Student: How does a small helical binder hold on to a site where greasy leucine and methionine side chains lie among charged ones? The target is citrate lyase holo-[acyl-carrier protein] synthase from Enterococcus asini.

Target: MSSQVFQGTPVGLSEMLQVREERAKIQGELLATQPDGALLSVTLNIPGPVKTSPMIQEVFCQVKERLLDVLTTPQPLATLSRNLVTGNEFYALFALSPEVLKGRMMTFETEYPLGRLLDLDVVFLKEGKLTGISRQDLGAAPRKCLLCGQEAKACGRSRRHSVAELQEHITTLIERNQQDG

Starting binder, 67 residues: QESDLARMRRAYDLYQAAAAELKRAGSPRARRLLRWLIEEFEDAAYDGPDADIAREIVEETRRALRQ

Co-folded model of the target and the binder:
């Protein structure tokens, strides 16, 4: 029914922290092979304890295809995918500056119908230290709320939308994307 | 200059200790610590490179405070 998108194994904070630690290790290892490059690290921003399902995994495959379609000059030097109970992950290493890659990812986020569901992180090595580049580093506006278009921080602090409301909206976005696709 | 990841690990440890103490004894100190964790991480939960784990910290901490 409305929960088909969220039919999956729930995970908790311990699992999410461990995978975040693994993600940092993977990011460092990939960047070590090209220390002056930039790494795209992609996840989905999924509220609630179920972070993936067959439908979410299908969406993530589409996301990867669309990213690779627009990231051709240059093509990535290396890619890695992981499909975990804690969520789907995609990594792509580029011989690009972090600023150029981040700018392209902000454009992709705006233009892709499911873009607001994506976490498109750009990381690089600064003096040997794993460093992220933010929208603010490029002078861009903060991210907006998935539902209402207000700033994500302001919307979240007010607790305007429940987890269930966010999940229902995501379900609608995914089903709408499947129809148009 | 503690790394963001080390900070998240320490927040998790604090969460575990405070949540267990709140459940065991209803400690006002444990409740204050859990509220502090929410304030510390709620901005990061909605924007930035660690939004996913910060959101989990906030959501789990809020759940613990309801009990």
């Amino acid at each position: 029914m409305s929960s088909q998108v969220f039919q999956g194994t729930p995970v908790g904070l311990s699992e999410m922290l461990q995978v975040r630690e693994e993600r940092a290790k993977i990011q460092g290892e990939l960047l070590a092979t090209q220390p002056d490059g930039a790494l795209l690290s992609v996840t989905l921003n999924i509220p609630g304890p179920v972070k993936t399902s067959p439908m979410i995994q299908e969406v993530f495959c589409q996301v990867k295809e669309r990213l690779l379609d627009v990231l051709t000059t240059p093509q990535p030097l290396a890619t890695l995918s992981r499909n975990l109970v804690t969520g789907n992950e995609f990594y792509a290493l580029f011989a690009l500056s972090p600023e150029v890659l981040k700018g392209r990812m902000m454009t992709f986020e705006t233009e892709y119908p499911l873009g607001r569901l994506l976490d498109l992180d750009v990381v690089f090595l600064k003096e040997g230290k794993l460093t992220g580049i933010s929208r603010q580093d490029l002078g861009a506006a903060p991210r907006k709320c998935l539902l209402c278009g207000q700033e994500a921080k302001a919307c979240g602090r007010s607790r305007r939308h429940s987890v269930a409301e966010l999940q229902e909206h995501i379900t609608t976005l995914i089903e709408r994307n499947q129809q148009d696709g | 200059q503690e790394s963001d990841l080390a900070r998240m690990r320490r927040a998790y440890d604090l969460y575990q200790a405070a949540a267990a103490e709140l459940k065991r004894a209803g400690s006002p100190r444990a409740r204050r610590l859990l509220r502090w964790l929410i304030e510390e991480f709620e901005d990061a939960a909605y924007d930035g490179p660690d939004a996913d784990i910060a959101r989990e910290i906030v959501e789990e901490t809020r759940r613990a405070l309801r009990q």

Tutor: It has to cover nonpolar surface without leaving charges buried and unpaired. Every structure and outcome here is predicted, and none is measured. Each variant is compared with the template, the best design so far.

Student: Binder Pro49, at the start of helix 3, grazes target Arg20 and Asp121. Is P49H predicted to harm or help the complex?

Tutor: Neither; it is roughly neutral. His49 rests against Asp121 without evident benefit, and the template stays.

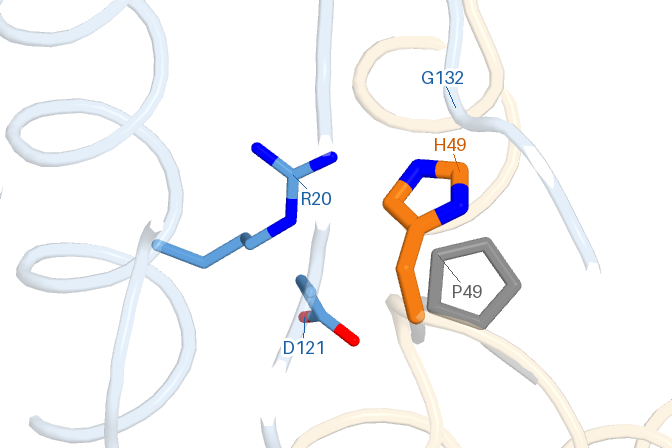
P49H near target Arg20, Asp121 and Gly132, with the old side chain gray, the new one orange and target residues blue. The close-ups each come from a single predicted structure, whose polar contacts are dashed; the text counts only contacts that most of the models share.

Student: Met8 in binder helix 1 brushes target Leu17. What is the predicted impact of M8L on binding strength?

Tutor: It increases greatly, and this becomes the template. Leu8 still only brushes Leu17, but the binder shifts, losing contacts from its Tyr46 to target Lys153 and Gly156 and from its Asp52 to target Arg23. The contacts don't explain the gain; leucine may support the helices in a better arrangement.

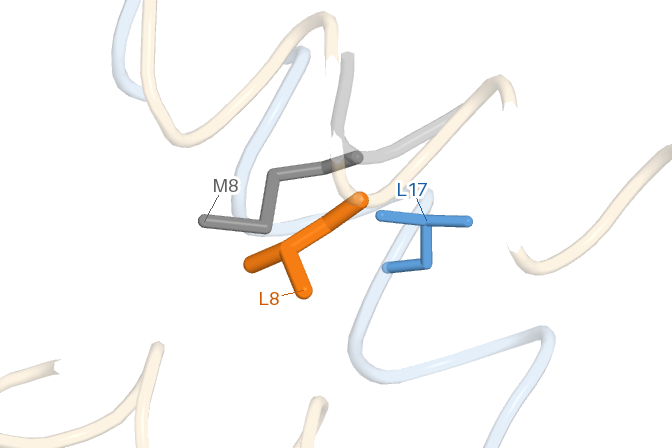
M8L beside target Leu17.

Student: Binder Ile53 in helix 3 lies against target Leu13, Met16, Leu17 and Arg20. Should I expect I53R to leave binding intact or change it?

Tutor: Expect a change, much for the worse. No reliable binding position emerges. Arginine probably pushes a charge into a nonpolar patch, next to the target's own positive Arg20.

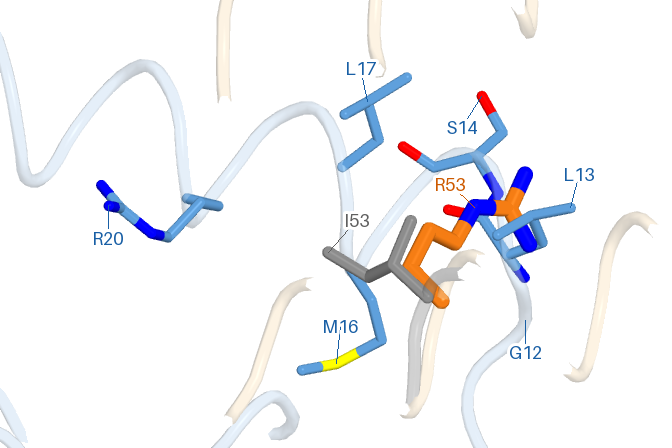
I53R laid onto the template's pose, by target Leu13, Met16, Leu17 and Arg20.

Student: Binder Tyr12 covers target Leu13, Ser14 and Leu17, and Ile57 meets Leu13. In the binder's loop, Asp43 pairs with target Arg157 and Asp47 touches target Lys153. Is Y12R+D43N+D47I+I57V predicted to harm or help?

Tutor: To harm, severely, leaving no credible complex. Reduced nonpolar cover and the loss of acids near positive residues could both matter, but no single replacement can be blamed.

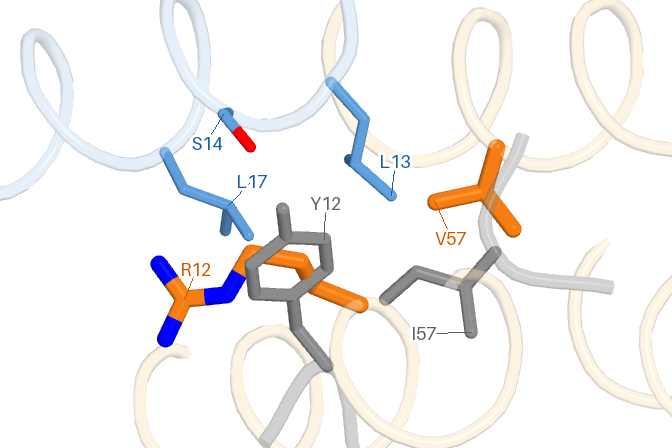
Y12R and I57V near target Leu13, Ser14 and Leu17.

Student: Binder Leu8 just reaches target Leu17. How does L8S affect predicted binding strength?

Tutor: It decreases. Ser8 still skims Leu17, and the binder shifts, its Glu42 gaining a salt bridge to target Arg157 and its Asp43 touching target Lys153. Serine is small, polar and a poorer helix former, so it may support helix 1 less well than leucine.

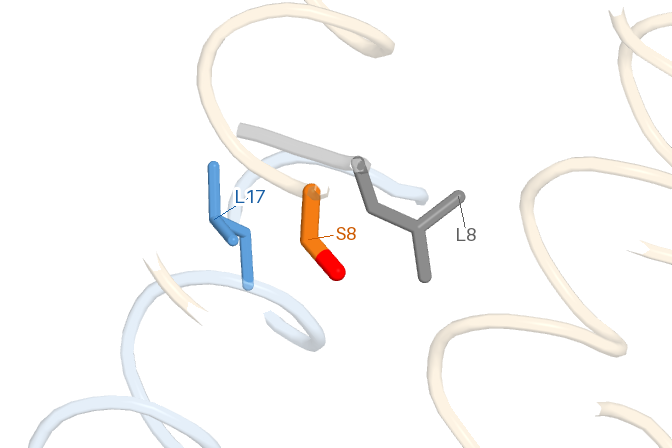
L8S beside target Leu17.

Student: Binder Asp52 in helix 3 now forms a salt bridge with target Lys51. Should I expect D52E to change binding?

Tutor: Yes, for the better in the prediction, so it joins the template. Glu52 keeps the bridge and adds a hydrogen bond to the backbone of target Gly48. The extra methylene probably lets the same charge reach farther into that target loop.

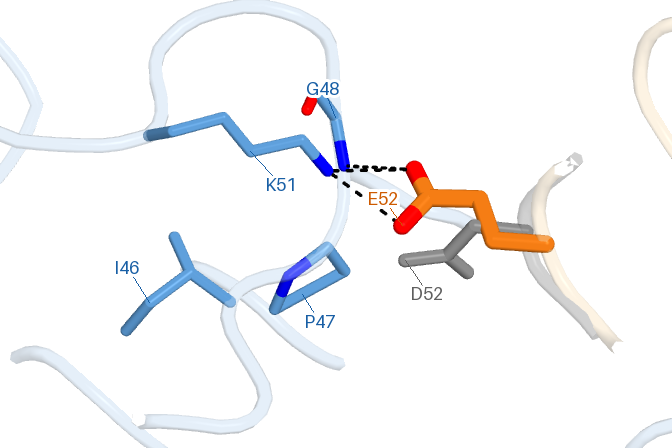
D52E by target Ile46, Pro47, Gly48 and Lys51.

Student: Binder Leu5 rests on target Arg20 and Glu21, while Arg9 lies on Leu17 and pairs with Glu21. Binder Ala44 grazes target Arg157, and Glu59 pairs with target Arg159. Is L5K+R9N+A44W+E59Y predicted to harm or help?

Tutor: It is very harmful, and the binder finds no dependable placement. Charge pairs and a nonpolar side chain go together, so their shares are unclear.

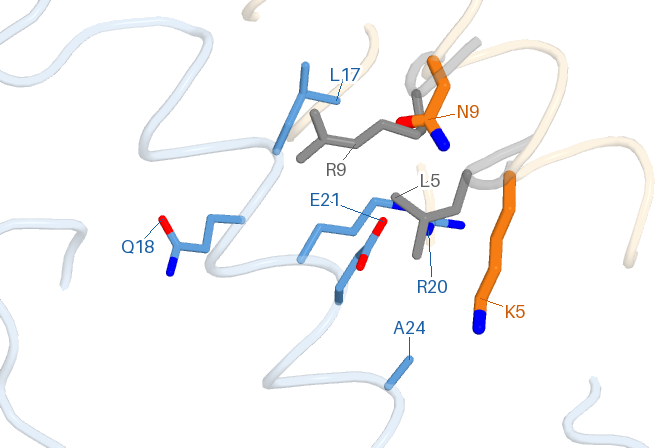
L5K and R9N near target Leu17, Gln18, Arg20, Glu21 and Ala24.

Student: And the predicted impact of L5K alone, replacing that leucine against target Arg20 and Glu21?

Tutor: Binding strength falls sharply. Lys5 touches Arg20 but not Glu21, and binder Arg9 comes off target Leu17. Salt bridges to the target from binder Asp47 and Glu59 vanish, and new contacts from Asp4, Glu42 and Ala45 don't compensate. Leucine probably suits the carbon stems of Arg20 and Glu21, whereas lysine brings like charges together.

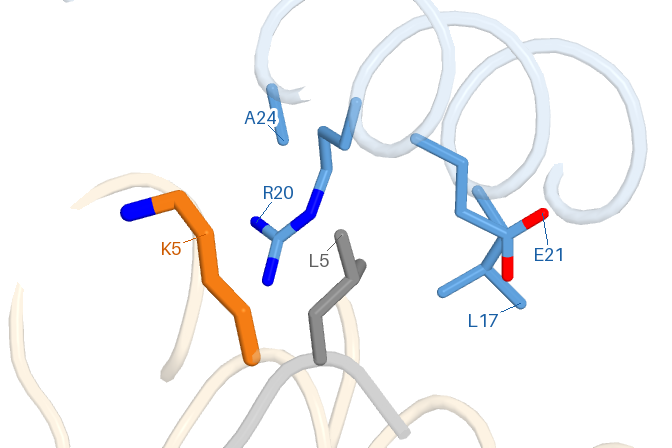
L5K near target Leu17, Arg20, Glu21 and Ala24.

Student: Ala44 in the binder's loop has only a glancing contact with target Arg157. Should I expect A44K to leave binding intact?

Tutor: Yes, it is predicted to stay about the same, and the template is kept. Lys44 has the same faint contact, and its flexible chain can presumably hold the charge out in water.

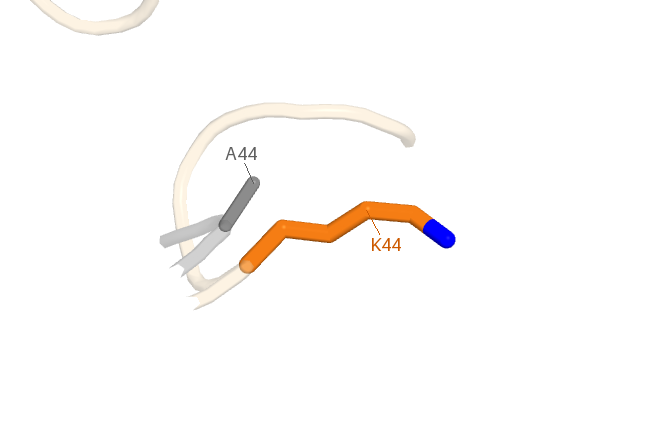
A44K, with no target residue close enough to draw.

Student: Binder Gln1 skims target Lys129, Asp43 skims Arg157, and Asp47 pairs with Lys153. Binder Ile53 sits on target Leu13, Leu17 and Arg20. Is Q1I+D43S+D47E+I53R predicted to harm or help?

Tutor: To harm greatly, with no trustworthy complex. I53R did that alone on an earlier template, so it may suffice here; the other replacements can't be judged.

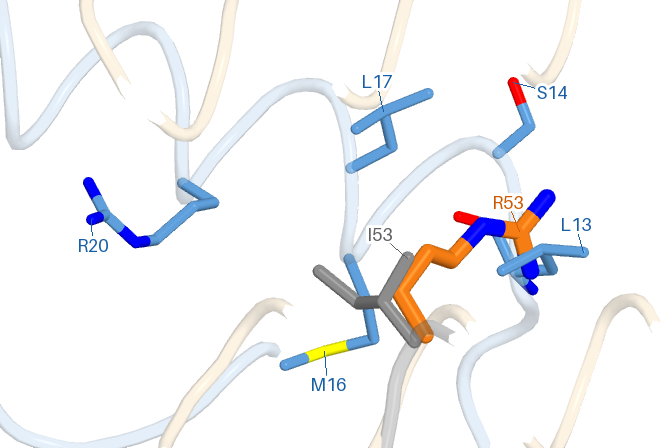
I53R laid onto the template's pose, by target Leu13, Ser14, Met16, Leu17 and Arg20.

Student: Binder Tyr12 in helix 1 spans target Leu13, Ser14 and Leu17. What does Y12A do to predicted binding strength?

Tutor: It decreases. Ala12 hardly reaches the leucines and loses Ser14. The broad ring probably shields nonpolar surface that a methyl group leaves exposed.

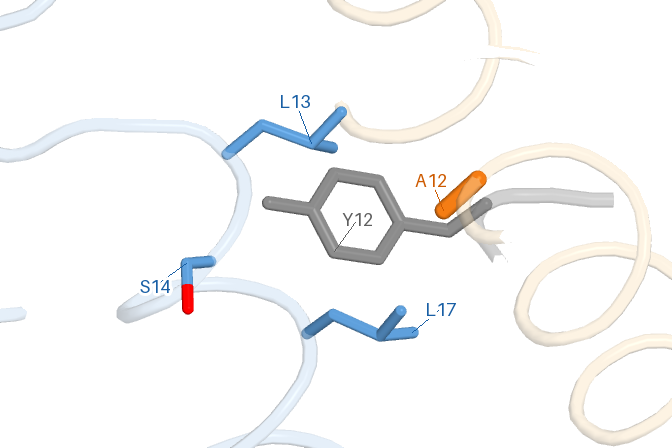
Y12A near target Leu13, Ser14 and Leu17.

Student: Back to binder Ala44, at the fringe of target Arg157. Should I expect A44W to change binding?

Tutor: Expect a change for the worse. Trp44 makes no lasting target contact, though binder Tyr46 now leans on Arg157. Since lysine is tolerated, the trouble may be a rigid, bulky ring disturbing the loop.

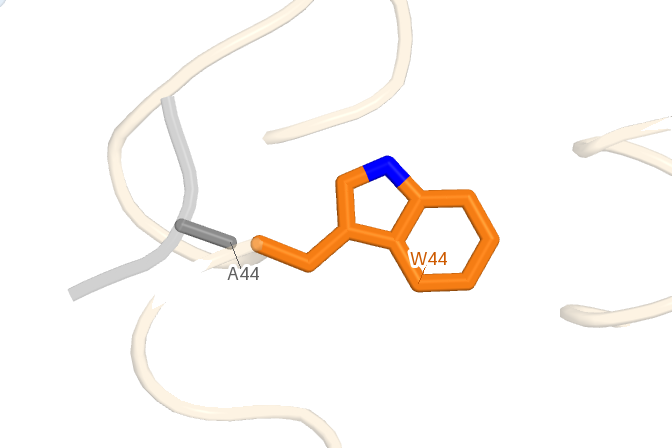
A44W, with no target residue close enough to draw.

Student: Binder Arg9 lies along target Leu17 and pairs with Glu21. Is R9Y predicted to harm or help?

Tutor: It is very harmful, and no convincing binding position remains. Arginine offers a carbon stem for the leucine and a positive tip for the glutamate. Tyrosine cannot form that salt bridge and may fit the space poorly.

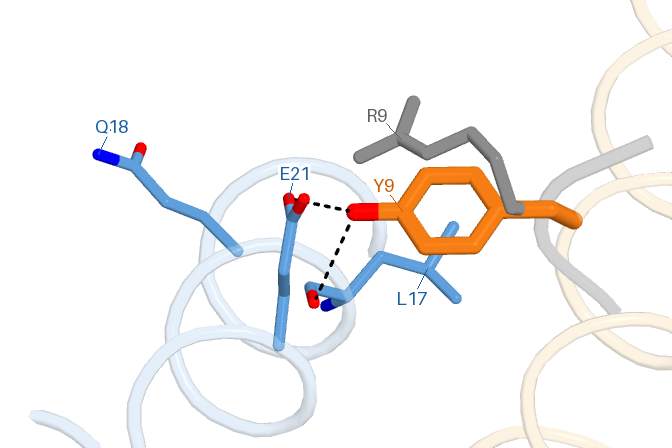
R9Y near target Leu17, Gln18 and Glu21.

Student: Binder Asp50 in helix 3 pairs with target Arg20. What is the predicted impact of D50L?

Tutor: Binding strength decreases. Leu50 only grazes Arg20, and binder Ile53 loses its hold on that residue too. The acid probably both balances the arginine and positions it for packing.

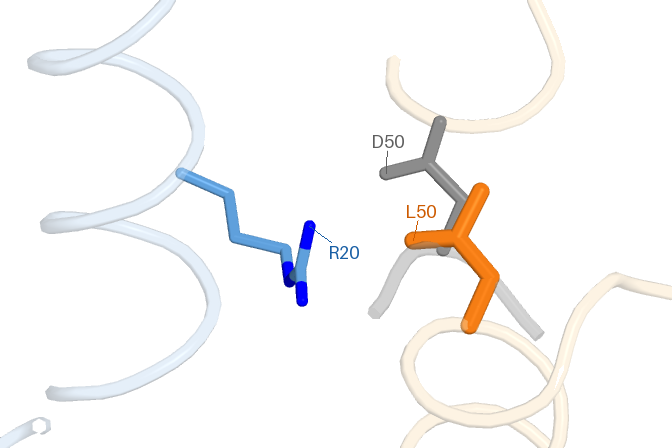
D50L beside target Arg20.

Student: Binder Ile53 nestles against target Leu13, Leu17 and Arg20. Should I expect I53W to leave binding intact?

Tutor: No, predicted binding is far worse. Trp53 touches target Leu13, Met16 and Leu17 but not Arg20; the binder shifts, and its Glu56 leaves Leu13. Together with the arginine result, this suggests a spot that needs a compact side chain as well as a nonpolar one.

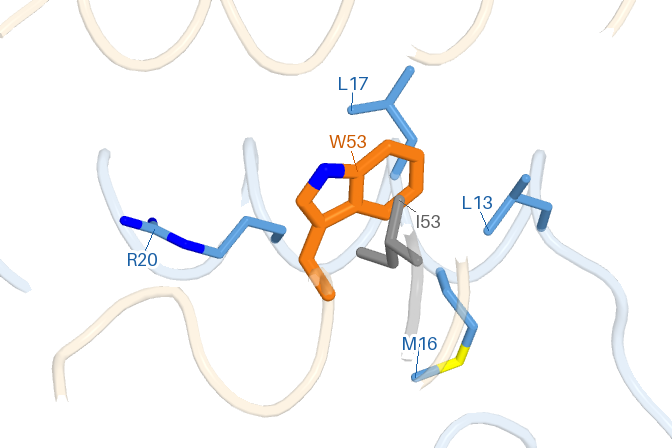
I53W among target Leu13, Met16, Leu17 and Arg20.

Student: Binder Asp4, early in helix 1, has no persistent target contact. Is D4I predicted to harm or help?

Tutor: To harm. Ile4 makes no persistent contact either. Binder Glu59 loses its bridge to target Arg159, while binder Pro49 and Glu56 gain contacts with target Asp119 and Lys51, respectively. These changes offer no clear explanation, though an acid often stabilizes the beginning of a helix.

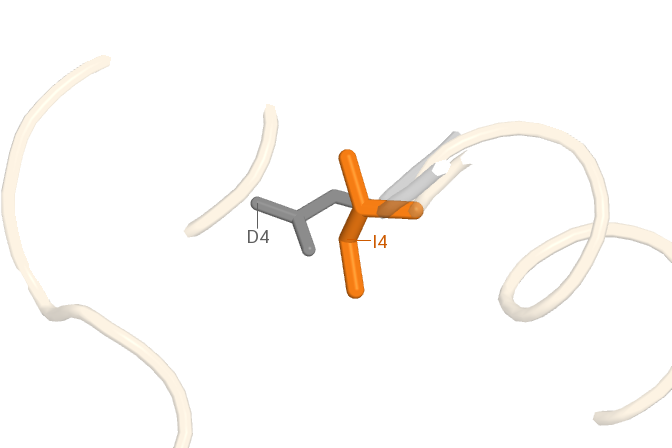
D4I, with no target residue close enough to draw.

Student: Binder Ala44 grazes target Arg157, and Pro49 grazes Arg20, Arg23 and Asp119. Binder Glu56 rests on target Leu13, which Glu60 just reaches. How does A44V+P49I+E56L+E60D affect predicted binding strength?

Tutor: It increases greatly, and the whole set enters the template. Ile49 settles on target Met16 and Arg20, and Leu56 on Leu13 and Met16. Binder Asp60 and Tyr15 now lie against Leu13, while Val44 still only skims Arg157. Wider cover of the nonpolar patch is a plausible reason, but no replacement is isolated.

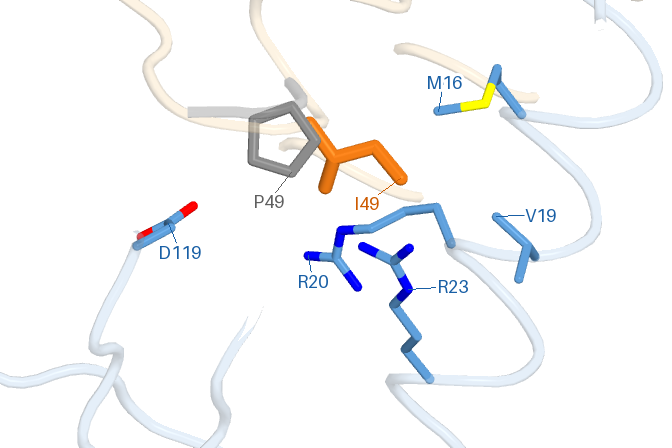
P49I near target Met16, Val19, Arg20, Arg23 and Asp119.

Student: Binder Tyr15 in helix 1 leans on target Leu13. Should I expect Y15H to change binding?

Tutor: Expect it to stay roughly intact. His15 has no consistent target contact, which suggests that the tyrosine's contribution is small. The template keeps Tyr15.

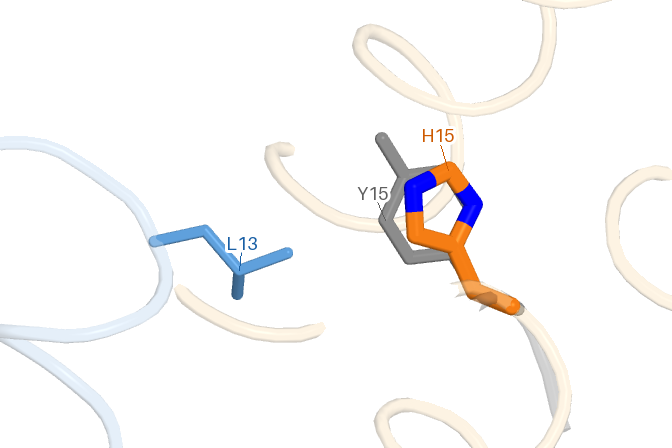
Y15H beside target Leu13.

Student: Which design comes out best overall?

Tutor: The one carrying M8L+A44V+P49I+D52E+E56L+E60D. It is predicted to bind far better than the start, and its interface is modelled with confidence.

Final binder: QESDLARLRRAYDLYQAAAAELKRAGSPRARRLLRWLIEEFEDVAYDGIDAEIARLIVEDTRRALRQ

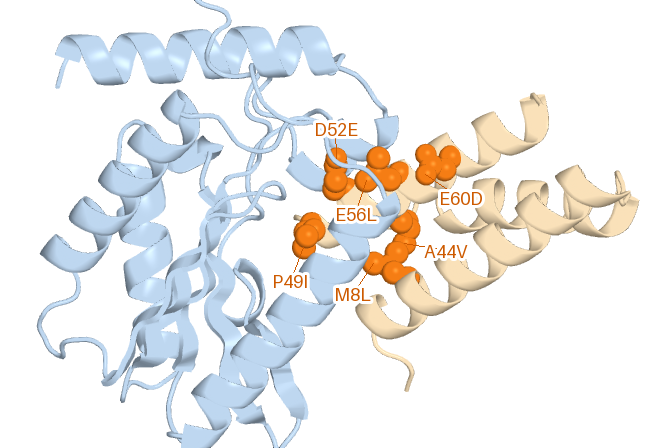
The final complex, with the target pale blue, the binder pale orange and side chains that differ from the start as orange spheres.

Student: What does this target want from a binder?

Tutor: The predictions favor nonpolar cover over target Leu13, Met16 and Leu17. On the binder, that means a compact isoleucine at 53 and a broad ring at 12, with Ile49 and Leu56 supported only as part of a group. They also favor leucine at 5, against the stems of target Arg20 and Glu21, and at 8, despite its faint contact.

Around that patch they favor matched charges: binder Arg9 for target Glu21, Asp50 for Arg20 and Glu52 for Lys51. Binder position 15 tolerates histidine, and 44 tolerates lysine. The things to avoid are positive charge at binder positions 5 or 53, tryptophan at 44 or 53, tiny side chains at 8 or 12, and trading the charges at 4, 9 or 50 for greasy or aromatic groups.